Tuning an antibody Fv against ZapA

The binder in this tutorial, an antibody Fv, covers a mostly helical surface of the bacterial cell division protein ZapA. Acidic and basic side chains mingle with tyrosines along the helical face, and strands and a loop form its edge.

Target sequence: MEKKSIKVQIFGNEYSLKSDASEDHVYRVAQYVDDKFRRLSEKTHVNSEIKIAVLAALNIADELFRLKAKYDELKQQIEEESRQLNAKIDALTGQALN

Starting design: VH: QVQLQQSDAELVKPGASVKISCKASGYTFTMYSMHWVKQKPEQGLEWIGYIHPDDGETKYNEKFKGKATLTADKSSSTAYMQLNSLTSEDSAVYFCKMRYFPYWGQGTTLTVSS VL: DIVMTQSQKFMSTSLGNRVSVTCKASQNVKKALAWFQQKPGQSPKTLIYSASSRYSGVPDRFTGSGSGTDFTLTINNVQSEDLAEYFCQQLLSYPFTFGGGTKLEIK

Predicted starting complex, target first:
Amino acid sequence: MEKKSIKVQIFGNEYSLKSDASEDHVYRVAQYVDDKFRRLSEKTHVNSEIKIAVLAALNIADELFRLKAKYDELKQQIEEESRQLNAKIDALTGQALN
Amino acid sequence: QVQLQQSDAELVKPGASVKISCKASGYTFTMYSMHWVKQKPEQGLEWIGYIHPDDGETKYNEKFKGKATLTADKSSSTAYMQLNSLTSEDSAVYFCKMRYFPYWGQGTTLTVSS
Amino acid sequence: DIVMTQSQKFMSTSLGNRVSVTCKASQNVKKALAWFQQKPGQSPKTLIYSASSRYSGVPDRFTGSGSGTDFTLTINNVQSEDLAEYFCQQLLSYPFTFGGGTKLEIK
Repeated sequence: MEKKSIKVQIFGNEYSLKSDASEDHVYRVAQYVDDKFRRLSEKTHVNSEIKIAVLAALNIADELFRLKAKYDELKQQIEEESRQLNAKIDALTGQALN
Repeated sequence: QVQLQQSDAELVKPGASVKISCKASGYTFTMYSMHWVKQKPEQGLEWIGYIHPDDGETKYNEKFKGKATLTADKSSSTAYMQLNSLTSEDSAVYFCKMRYFPYWGQGTTLTVSS
Repeated sequence: DIVMTQSQKFMSTSLGNRVSVTCKASQNVKKALAWFQQKPGQSPKTLIYSASSRYSGVPDRFTGSGSGTDFTLTINNVQSEDLAEYFCQQLLSYPFTFGGGTKLEIK
């Protein structure tokens, strides 16, 4: 995919991003990050943009780790349910053949 | 693709309350704030406030504190705006939107008629 | 509150012309400014964000410029479908205020 230069604004600062993702995706990510910065700035009353950025990065990393754990749990649950469904189908098919 | 589907037009009496819904699809509802905007004919647009659906945090334009109450239901991906103590000044079209990129709801017309 | 002023309420032009819609902020809003188009009977559509960035699918005859307090939406080669009202909105500080709008007429 071709990489494009896409301009976004985060916490009052403009950034030019090169990405092969869709423009919609890039704008959604930028808005998400900007919302994090604004909420952290309001909650913590921290004036340092660098400190706010570190707090936002920690927040996002925590969300990512939690989401990855939840994904692994869901994947294991789907695999178990698939095995149980196959067993039920095999039982029903065996009954039909007899 | 993102879609914001709002509830149908409402005709209500002064003093009543109304609850306008905005059902989101095409993105993860809890990742972005949902904003609400009022438009009166020939008078332009006013920002009402936002809600973060992840934890229910809200922020209101001071002009609308006490008038509007924003809520969200994560399980149905639906944001709500309740308007209280309705007067003719509340007759308007109300939009839900994501901040400044192109995702606007179709609008909900509220008519407050005695 | 940051007051957004669109000094021209109405503008009239002919097909193919260039028009400029201005928007002034009462305080520095950096580049946190969006432009919207609203056609009669429709909800607004975002044309420009971050003062100059065109959203995908918006014709390149629409351009945004400016920073700080003075912003311009320029429509080159005006088409009949550009009959609409145009609004600016600052997105730096709450409350996120809108300009009063500029109605473009095609004669």

All structures and binding outcomes here are computed predictions, not measurements. Residues are numbered sequentially along each chain, not by an antibody scheme. Each variant is built on the best design so far and compared with it.

1. Heavy-chain Asp54 forms a salt bridge with target Arg39, light-chain Tyr49 packs against and hydrogen-bonds to target Tyr27, and the backbone of light-chain Leu91 hydrogen-bonds to target Arg38. Should Asp54Tyr, Tyr49Arg and Leu91Lys go into the affinity-maturation round? Result: No; they are predicted to undermine binding and are dropped. No reliable pose emerges, but removing an acid and adding positive charge near target arginines may be unfavorable.

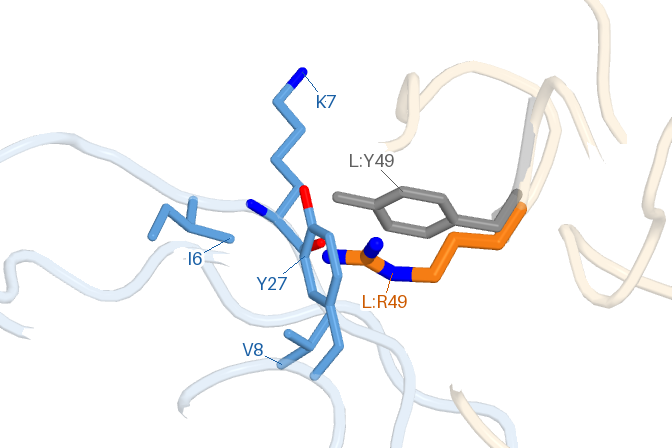
Light-chain Tyr49Arg laid onto the earlier pose, with the old side chain gray, the new one orange, and target Ile6, Lys7, Val8 and Tyr27 blue. The close-ups each come from a single predicted structure, whose polar contacts are dashed; the discussion ignores those that don't recur across predictions.

2. Heavy-chain Tyr27 grazes target Arg28, and light-chain Phe96 grazes target Arg38. After Tyr27Thr and Phe96Leu, does the Fv bind more or less avidly? Result: Less avidly, by prediction, so neither is kept. The variant cannot be placed with confidence, and such faint contacts do not explain the loss. The rings may help support the antibody's own loops.

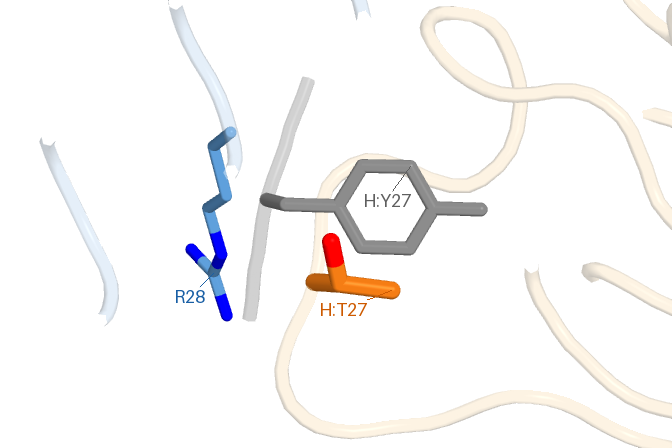
Heavy-chain Tyr27Thr beside target Arg28.

3. Heavy-chain Lys59 just reaches target Glu42, heavy-chain Phe101 rests on target Tyr27, Arg28 and Gln31, and light-chain Tyr55 contacts target Asp24 and Tyr27. Is the Lys59Tyr, Phe101Tyr and Tyr55His variant a weaker or stronger partner? Result: Apparently neither in the prediction, and the starting design stays. Tyr59 packs against target Glu42, and Tyr101 takes over the hydrogen bond to target Asp24 as His55 loses steady contact. Gains and losses may cancel.

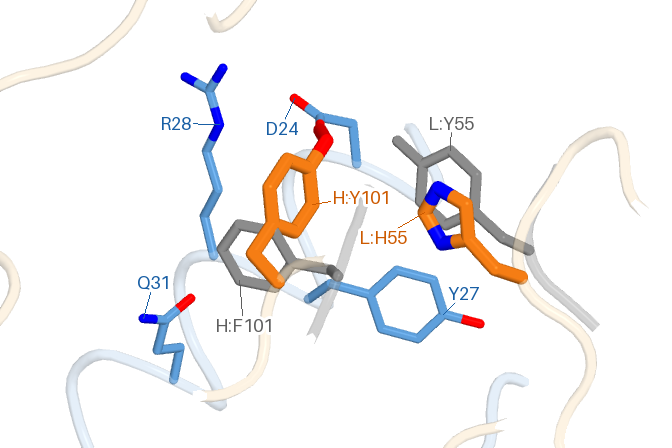
Heavy-chain Phe101Tyr and light-chain Tyr55His with target Asp24, Tyr27, Arg28 and Gln31.

4. Heavy-chain His52 lies against target Arg39, heavy-chain Tyr100 brushes target Gln9, and light-chain Leu91 bonds to target Arg38 through its backbone. Should His52Gln, Tyr100His and Leu91Asp go forward? Result: Optional; predicted binding seems unaffected, and they are left out. Gln52 and Asp91 preserve the old contacts, and His100 packs against target Gln9. Salt bridges are both gained and lost elsewhere, perhaps evening out.

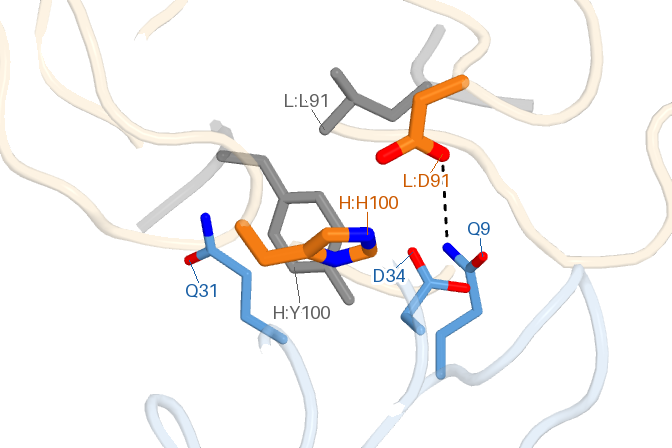
Heavy-chain Tyr100His and light-chain Leu91Asp with target Gln9, Gln31 and Asp34.

5. Heavy-chain His52 touches target Arg39, while heavy-chain Arg99 forms salt bridges with target Asp34 and Asp35 but sits near target Arg38. After His52Tyr and Arg99Gly, is binding more or less avid? Result: Apparently neither; computed binding looks unchanged, and neither is kept. Tyr52 adds a hydrogen bond to target Asp35, and Gly99 makes no lasting contact. Either the tyrosine compensates, or nearby repulsion may have limited the arginine's value.

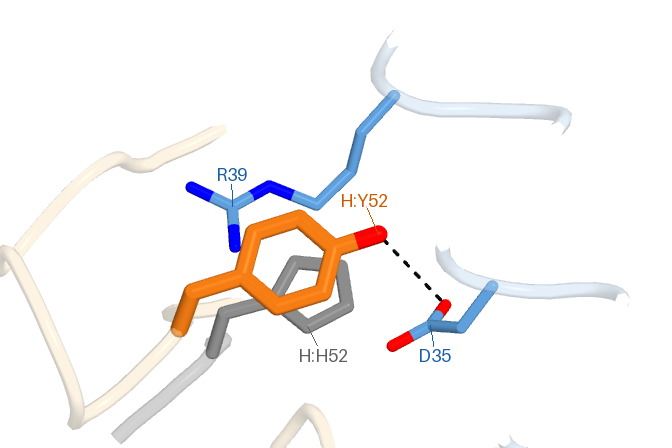
Heavy-chain His52Tyr with target Asp35 and Arg39.

6. Heavy-chain Tyr50 skims target Glu42, light-chain Ser50 skims target Val8, Gln9 and Glu14, and light-chain Leu91 has its backbone bond to target Arg38. Do Tyr50Phe, Ser50Asn and Leu91Ile make a weaker or stronger partner? Result: Neither, as modelled, so the starting design remains. Phe50 has no steady contact, and Asn50 hydrogen-bonds to target Glu14. Ile91 retains the backbone bond, which does not use the side chain.

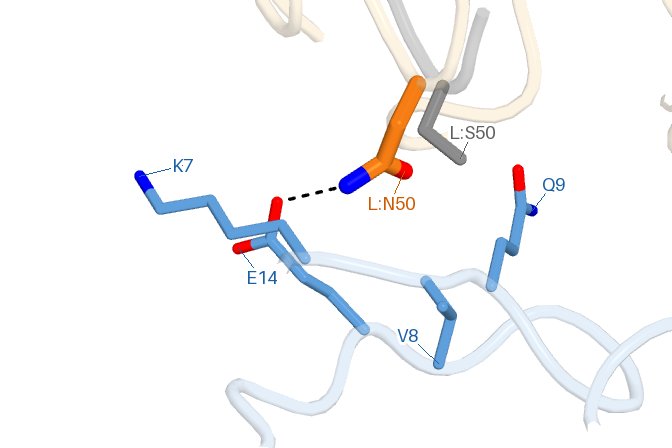
Light-chain Ser50Asn with target Lys7, Val8, Gln9 and Glu14.

7. Heavy-chain Met31 rests on target Tyr32, heavy-chain Arg99 pairs with target Asp34 and Asp35, and the backbone of light-chain Ala32 bonds to target Gln9. Should Met31Leu, Arg99Phe and Ala32Asn enter the maturation round? Result: Optional; predicted binding holds level, and they are not adopted. Leu31 keeps the packing, Phe99 meets target Gln31, and Asn32 hydrogen-bonds to the backbone of target Gly12. These contacts may offset the lost salt bridges.

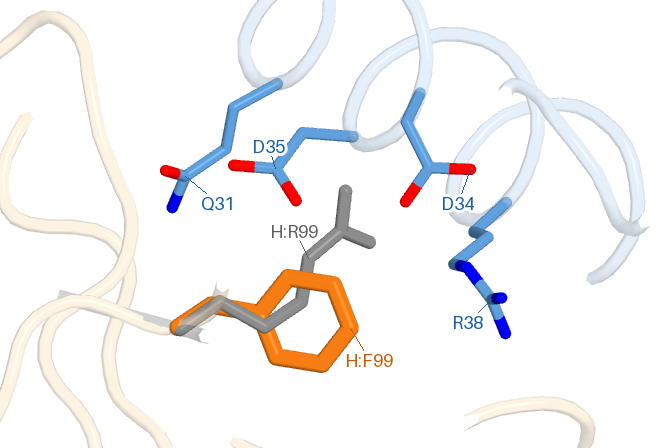
Heavy-chain Arg99Phe with target Gln31, Asp34, Asp35 and Arg38.

8. Heavy-chain Tyr32 packs against target Arg28, Gln31 and Tyr32 and bonds to that arginine's backbone. Heavy-chain Tyr50 and Tyr100 only graze target Glu42 and Gln9, respectively. After Tyr32Phe, Tyr50Arg and Tyr100Lys, does the Fv bind more or less avidly? Result: More avidly, the prediction suggests, and this becomes the best design so far. Phe32 keeps the packing without the hydrogen bond, while Arg50 forms a salt bridge with target Glu42 and Lys100 with target Asp34. Trading marginal contacts for charge pairs plausibly helps, though no mutation is tested alone.

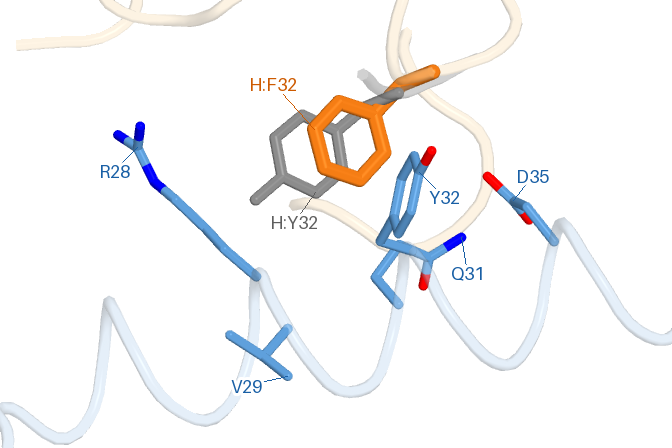
Heavy-chain Tyr32Phe with target Arg28, Gln31, Tyr32 and Asp35.

9. Heavy-chain Tyr27 lightly touches target Arg28, and the backbone of light-chain Leu92 hydrogen-bonds to target Arg38. Is the Tyr27Gln and Leu92Tyr variant a weaker or stronger partner? Result: Far weaker in the prediction, and it is discarded. There is no trustworthy pose to inspect. Heavy-chain Tyr27 is also replaced in variant 2, which hints at a structural role, although the bulkier Tyr92 could be responsible.

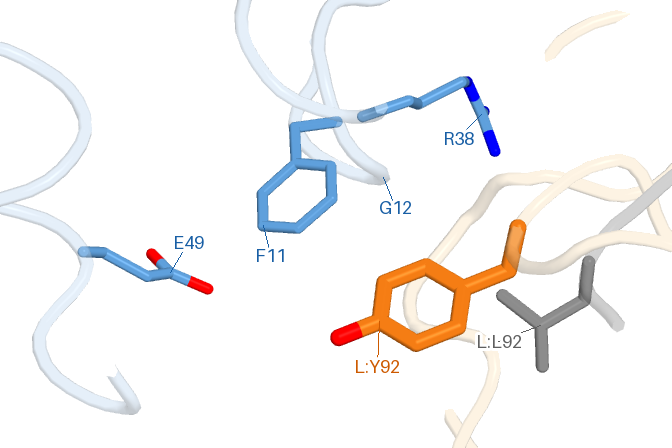
Light-chain Leu92Tyr with target Phe11, Gly12, Arg38 and Glu49.

10. Heavy-chain Asp55 forms a salt bridge with target Arg39, and light-chain Tyr94 packs against and hydrogen-bonds to target Glu42. Should Asp55Tyr and Tyr94Gln go forward? Result: No; they are predicted to undermine binding severely. The pose is too uncertain to show new contacts, but losing an acid that faces a basic patch is a plausible cause.

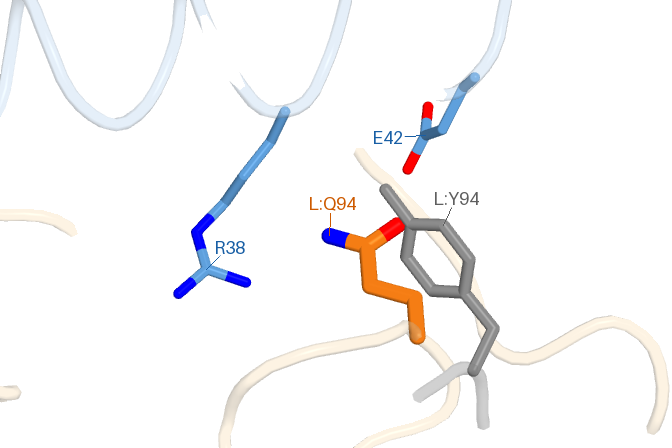
Light-chain Tyr94Gln with target Arg38 and Glu42.

11. Heavy-chain Phe32 nestles against target Arg28, Gln31 and Tyr32, while heavy-chain Asp54 and Asp55 pair with target Arg39. After Phe32Lys, Asp54Gln and Asp55Trp, is binding more or less avid? Result: Much less avid, as computed, and the variant is dropped. No dependable pose is found. The mutations remove both aspartates and put a positive charge near target Arg28 in place of a ring, any of which could hurt.

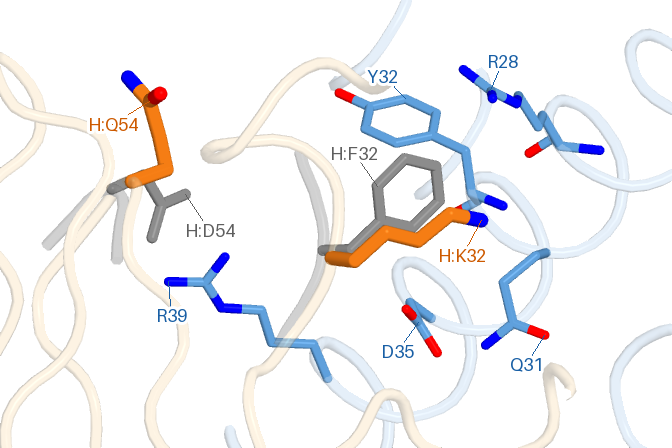
Heavy-chain Phe32Lys and Asp54Gln laid onto the earlier pose, with target Arg28, Gln31, Tyr32, Asp35 and Arg39.

12. Light-chain Ser50 now touches and hydrogen-bonds to target Gln9, and light-chain Leu91 still bonds to target Arg38 through its backbone. Do Ser50Thr and Leu91Val make a weaker or stronger partner? Result: Far weaker, by prediction, so neither is kept. Without a reliable pose, the cause is unclear. Both new side chains branch next to the backbone, but so does the isoleucine tolerated in variant 6.

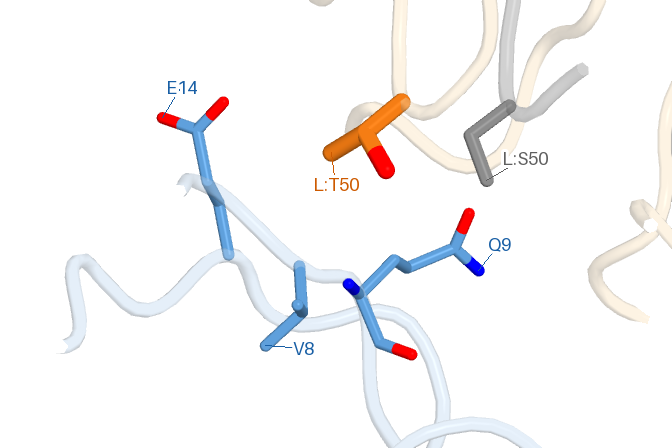
Light-chain Ser50Thr with target Val8, Gln9 and Glu14.

13. Heavy-chain Arg99 pairs with target Asp34 and Asp35, heavy-chain Phe101 lies on target Tyr27 and Arg28, and light-chain Tyr94 bonds to target Glu42. Should Arg99Lys, Phe101Leu and Tyr94Leu join the maturation round? Result: Optional; modelled binding seems unaffected, and they are left out. Lys99 keeps the bridge to target Asp34, Leu101 maintains the packing, and Leu94 loses steady contact. Tyr94 thus looks dispensable, shifting suspicion in variant 10 toward heavy-chain Asp55Tyr.

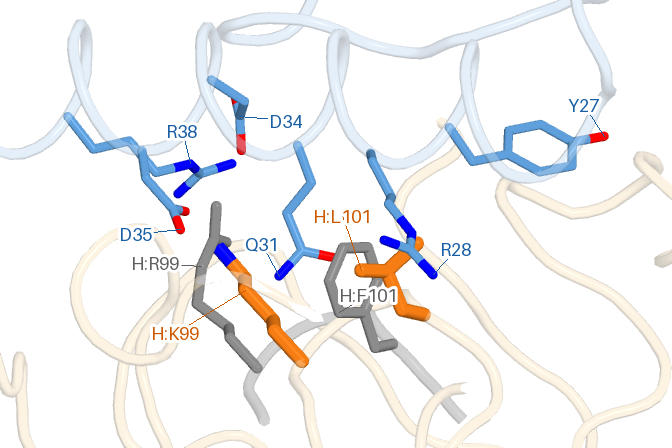
Heavy-chain Arg99Lys and Phe101Leu with target Tyr27, Arg28, Gln31, Asp34, Asp35 and Arg38.

14. Heavy-chain Arg99 bridges to target Asp34 and Asp35 beside the like charge of target Arg38, while light-chain Ala32 now lacks a steady contact. After Arg99Phe and Ala32Asn, does the Fv bind more or less avidly? Result: More avidly in the prediction, making this the best design so far. Phe99 packs against target Arg38, and Asn32 brushes target Gln9 and Gly12. Variant 7 includes both mutations without benefit, but it also carries heavy-chain Met31Leu and lacks the variant 8 changes. Perhaps heavy-chain Lys100, by pairing with target Asp34, frees position 99 to offer the target arginine a ring instead of a repelling charge.

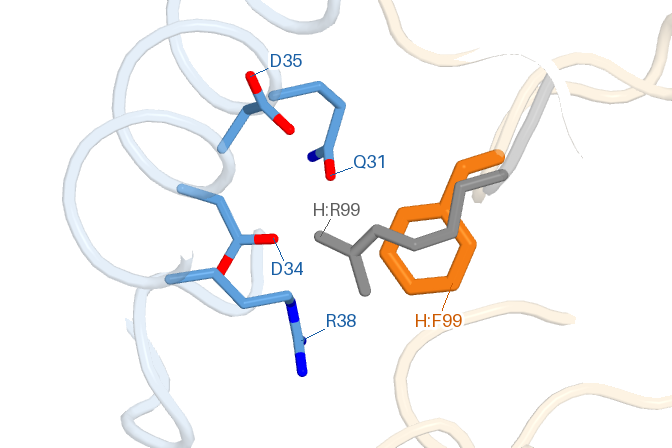
Heavy-chain Arg99Phe with target Gln31, Asp34, Asp35 and Arg38.

15. Heavy-chain Phe99 leans on target Arg38, and heavy-chain Phe101 on target Tyr27, Arg28 and Gln31. Is the Phe99Val and Phe101Leu variant a weaker or stronger partner? Result: Apparently neither, as computed, and both phenylalanines stay. Val99 just reaches target Gln31, and Leu101 still covers target Tyr27 and Arg28. Aromatic rings seem inessential here, although new contacts elsewhere may compensate.

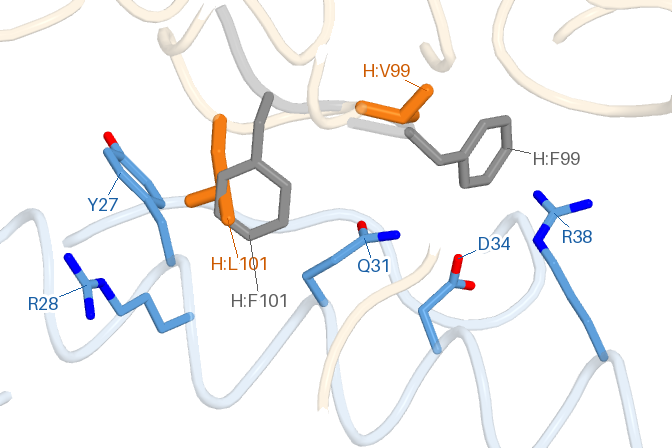
Heavy-chain Phe101Leu and Phe99Val with target Tyr27, Arg28, Gln31, Asp34 and Arg38.

16. Heavy-chain Gly26 grazes target Arg28, heavy-chain Glu57 sits near the like-charged target Glu42, and light-chain Leu92 has a backbone bond to target Arg38. Should Gly26Arg, Glu57Gln and Leu92Asp go forward? Result: No; they are expected to weaken binding. Arg26 and Gln57 find no stable partner, and Asp92 loses the backbone bond. That loss may matter, since variant 9 also replaces Leu92, but neither variant isolates it.

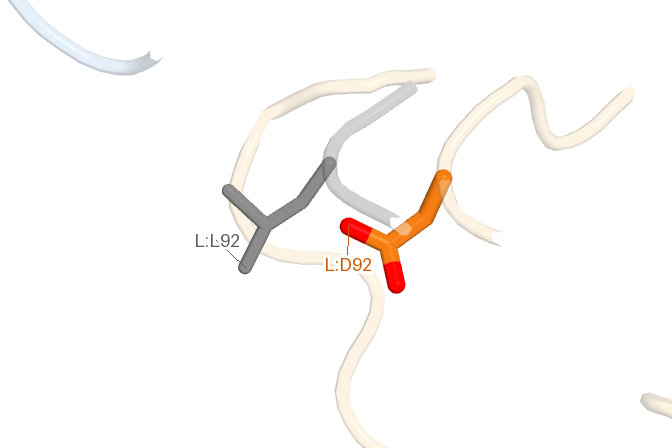
Light-chain Leu92Asp, with no target residue close enough to be drawn.

17. Heavy-chain Asp54 pairs with target Arg39, and light-chain Tyr49 rests against target Tyr27. After Asp54Asn and Tyr49Ser, is binding more or less avid? Result: Apparently neither; predicted binding looks unchanged, and neither is adopted. Both new residues only skim the old partners. Neighboring acids and rings may make these contacts redundant.

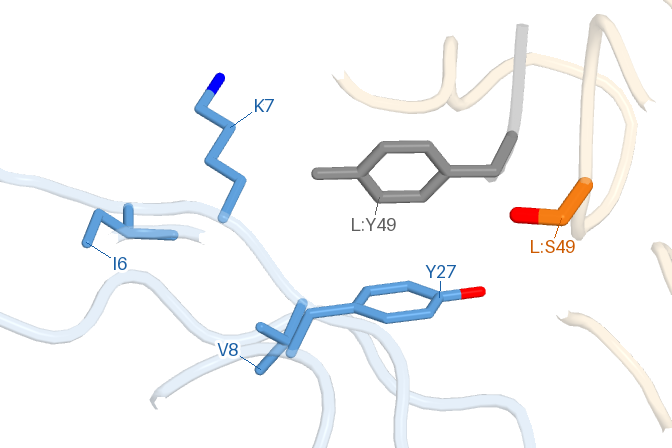
Light-chain Tyr49Ser with target Ile6, Lys7, Val8 and Tyr27.

18. Light-chain Tyr55 packs against and hydrogen-bonds to target Tyr27, and the backbone of light-chain Leu91 bonds to target Arg38. Is the Tyr55Trp and Leu91Asn variant a weaker or stronger partner? Result: Stronger, the prediction indicates, and both are kept. Trp55 lies against target Tyr27, Asn91 preserves the backbone bond, and heavy-chain Ser33 gains hydrogen bonds to target Asp35. The broader ring or a small shift across the interface may help, but the two mutations cannot be separated.

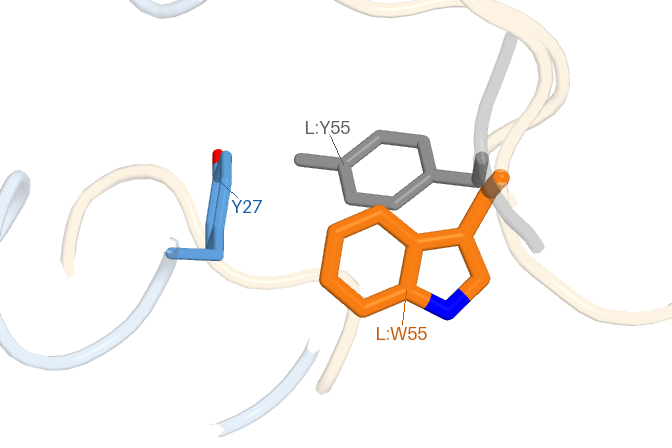
Light-chain Tyr55Trp beside target Tyr27.

Variant 18 is the best design overall. It carries heavy-chain Tyr32Phe, Tyr50Arg, Arg99Phe and Tyr100Lys with light-chain Ala32Asn, Tyr55Trp and Leu91Asn. Its predicted binding is far better than the starting design's, and its modelled interface is moderately confident.

Final design: VH: QVQLQQSDAELVKPGASVKISCKASGYTFTMFSMHWVKQKPEQGLEWIGRIHPDDGETKYNEKFKGKATLTADKSSSTAYMQLNSLTSEDSAVYFCKMFKFPYWGQGTTLTVSS VL: DIVMTQSQKFMSTSLGNRVSVTCKASQNVKKNLAWFQQKPGQSPKTLIYSASSRWSGVPDRFTGSGSGTDFTLTINNVQSEDLAEYFCQQNLSYPFTFGGGTKLEIK

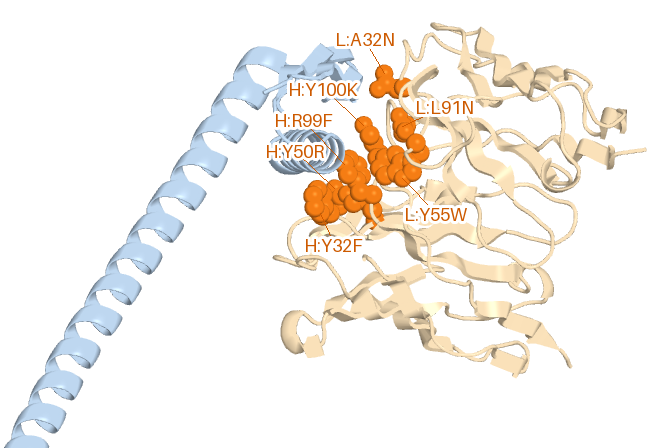
The whole final complex, with the target pale blue, the binder pale orange and side chains that differ from the start as orange spheres.

The predictions favor hydrophobic cover over target Tyr27, Arg28, Gln31 and Tyr32, supplied by heavy-chain Phe32 and Phe101 and light-chain Trp55. Leucine also serves at heavy-chain 101. Around target Asp34 and Arg38, they favor a lysine at heavy-chain 100 to pair with the acid, alongside a nonpolar residue at heavy-chain 99. Heavy-chain Arg50 arrives with a gain, but its salt bridge is absent from the final interface.

Target Arg39 and Lys43 are best met with acids, with heavy-chain Asp55 looking more important than Asp54. The backbones of light-chain 91 and 92 hold target Arg38, with asparagine and leucine in the best combination, while light-chain Asn32 offers a polar contact to the backbone of target Gly12.

The warnings all come from combined mutations and so remain tentative. The predictions disfavor replacing heavy-chain Tyr27 or light-chain Leu92, putting a large ring at heavy-chain 55, placing lysine at heavy-chain 32 or light-chain 91, and combining light-chain Thr50 with Val91.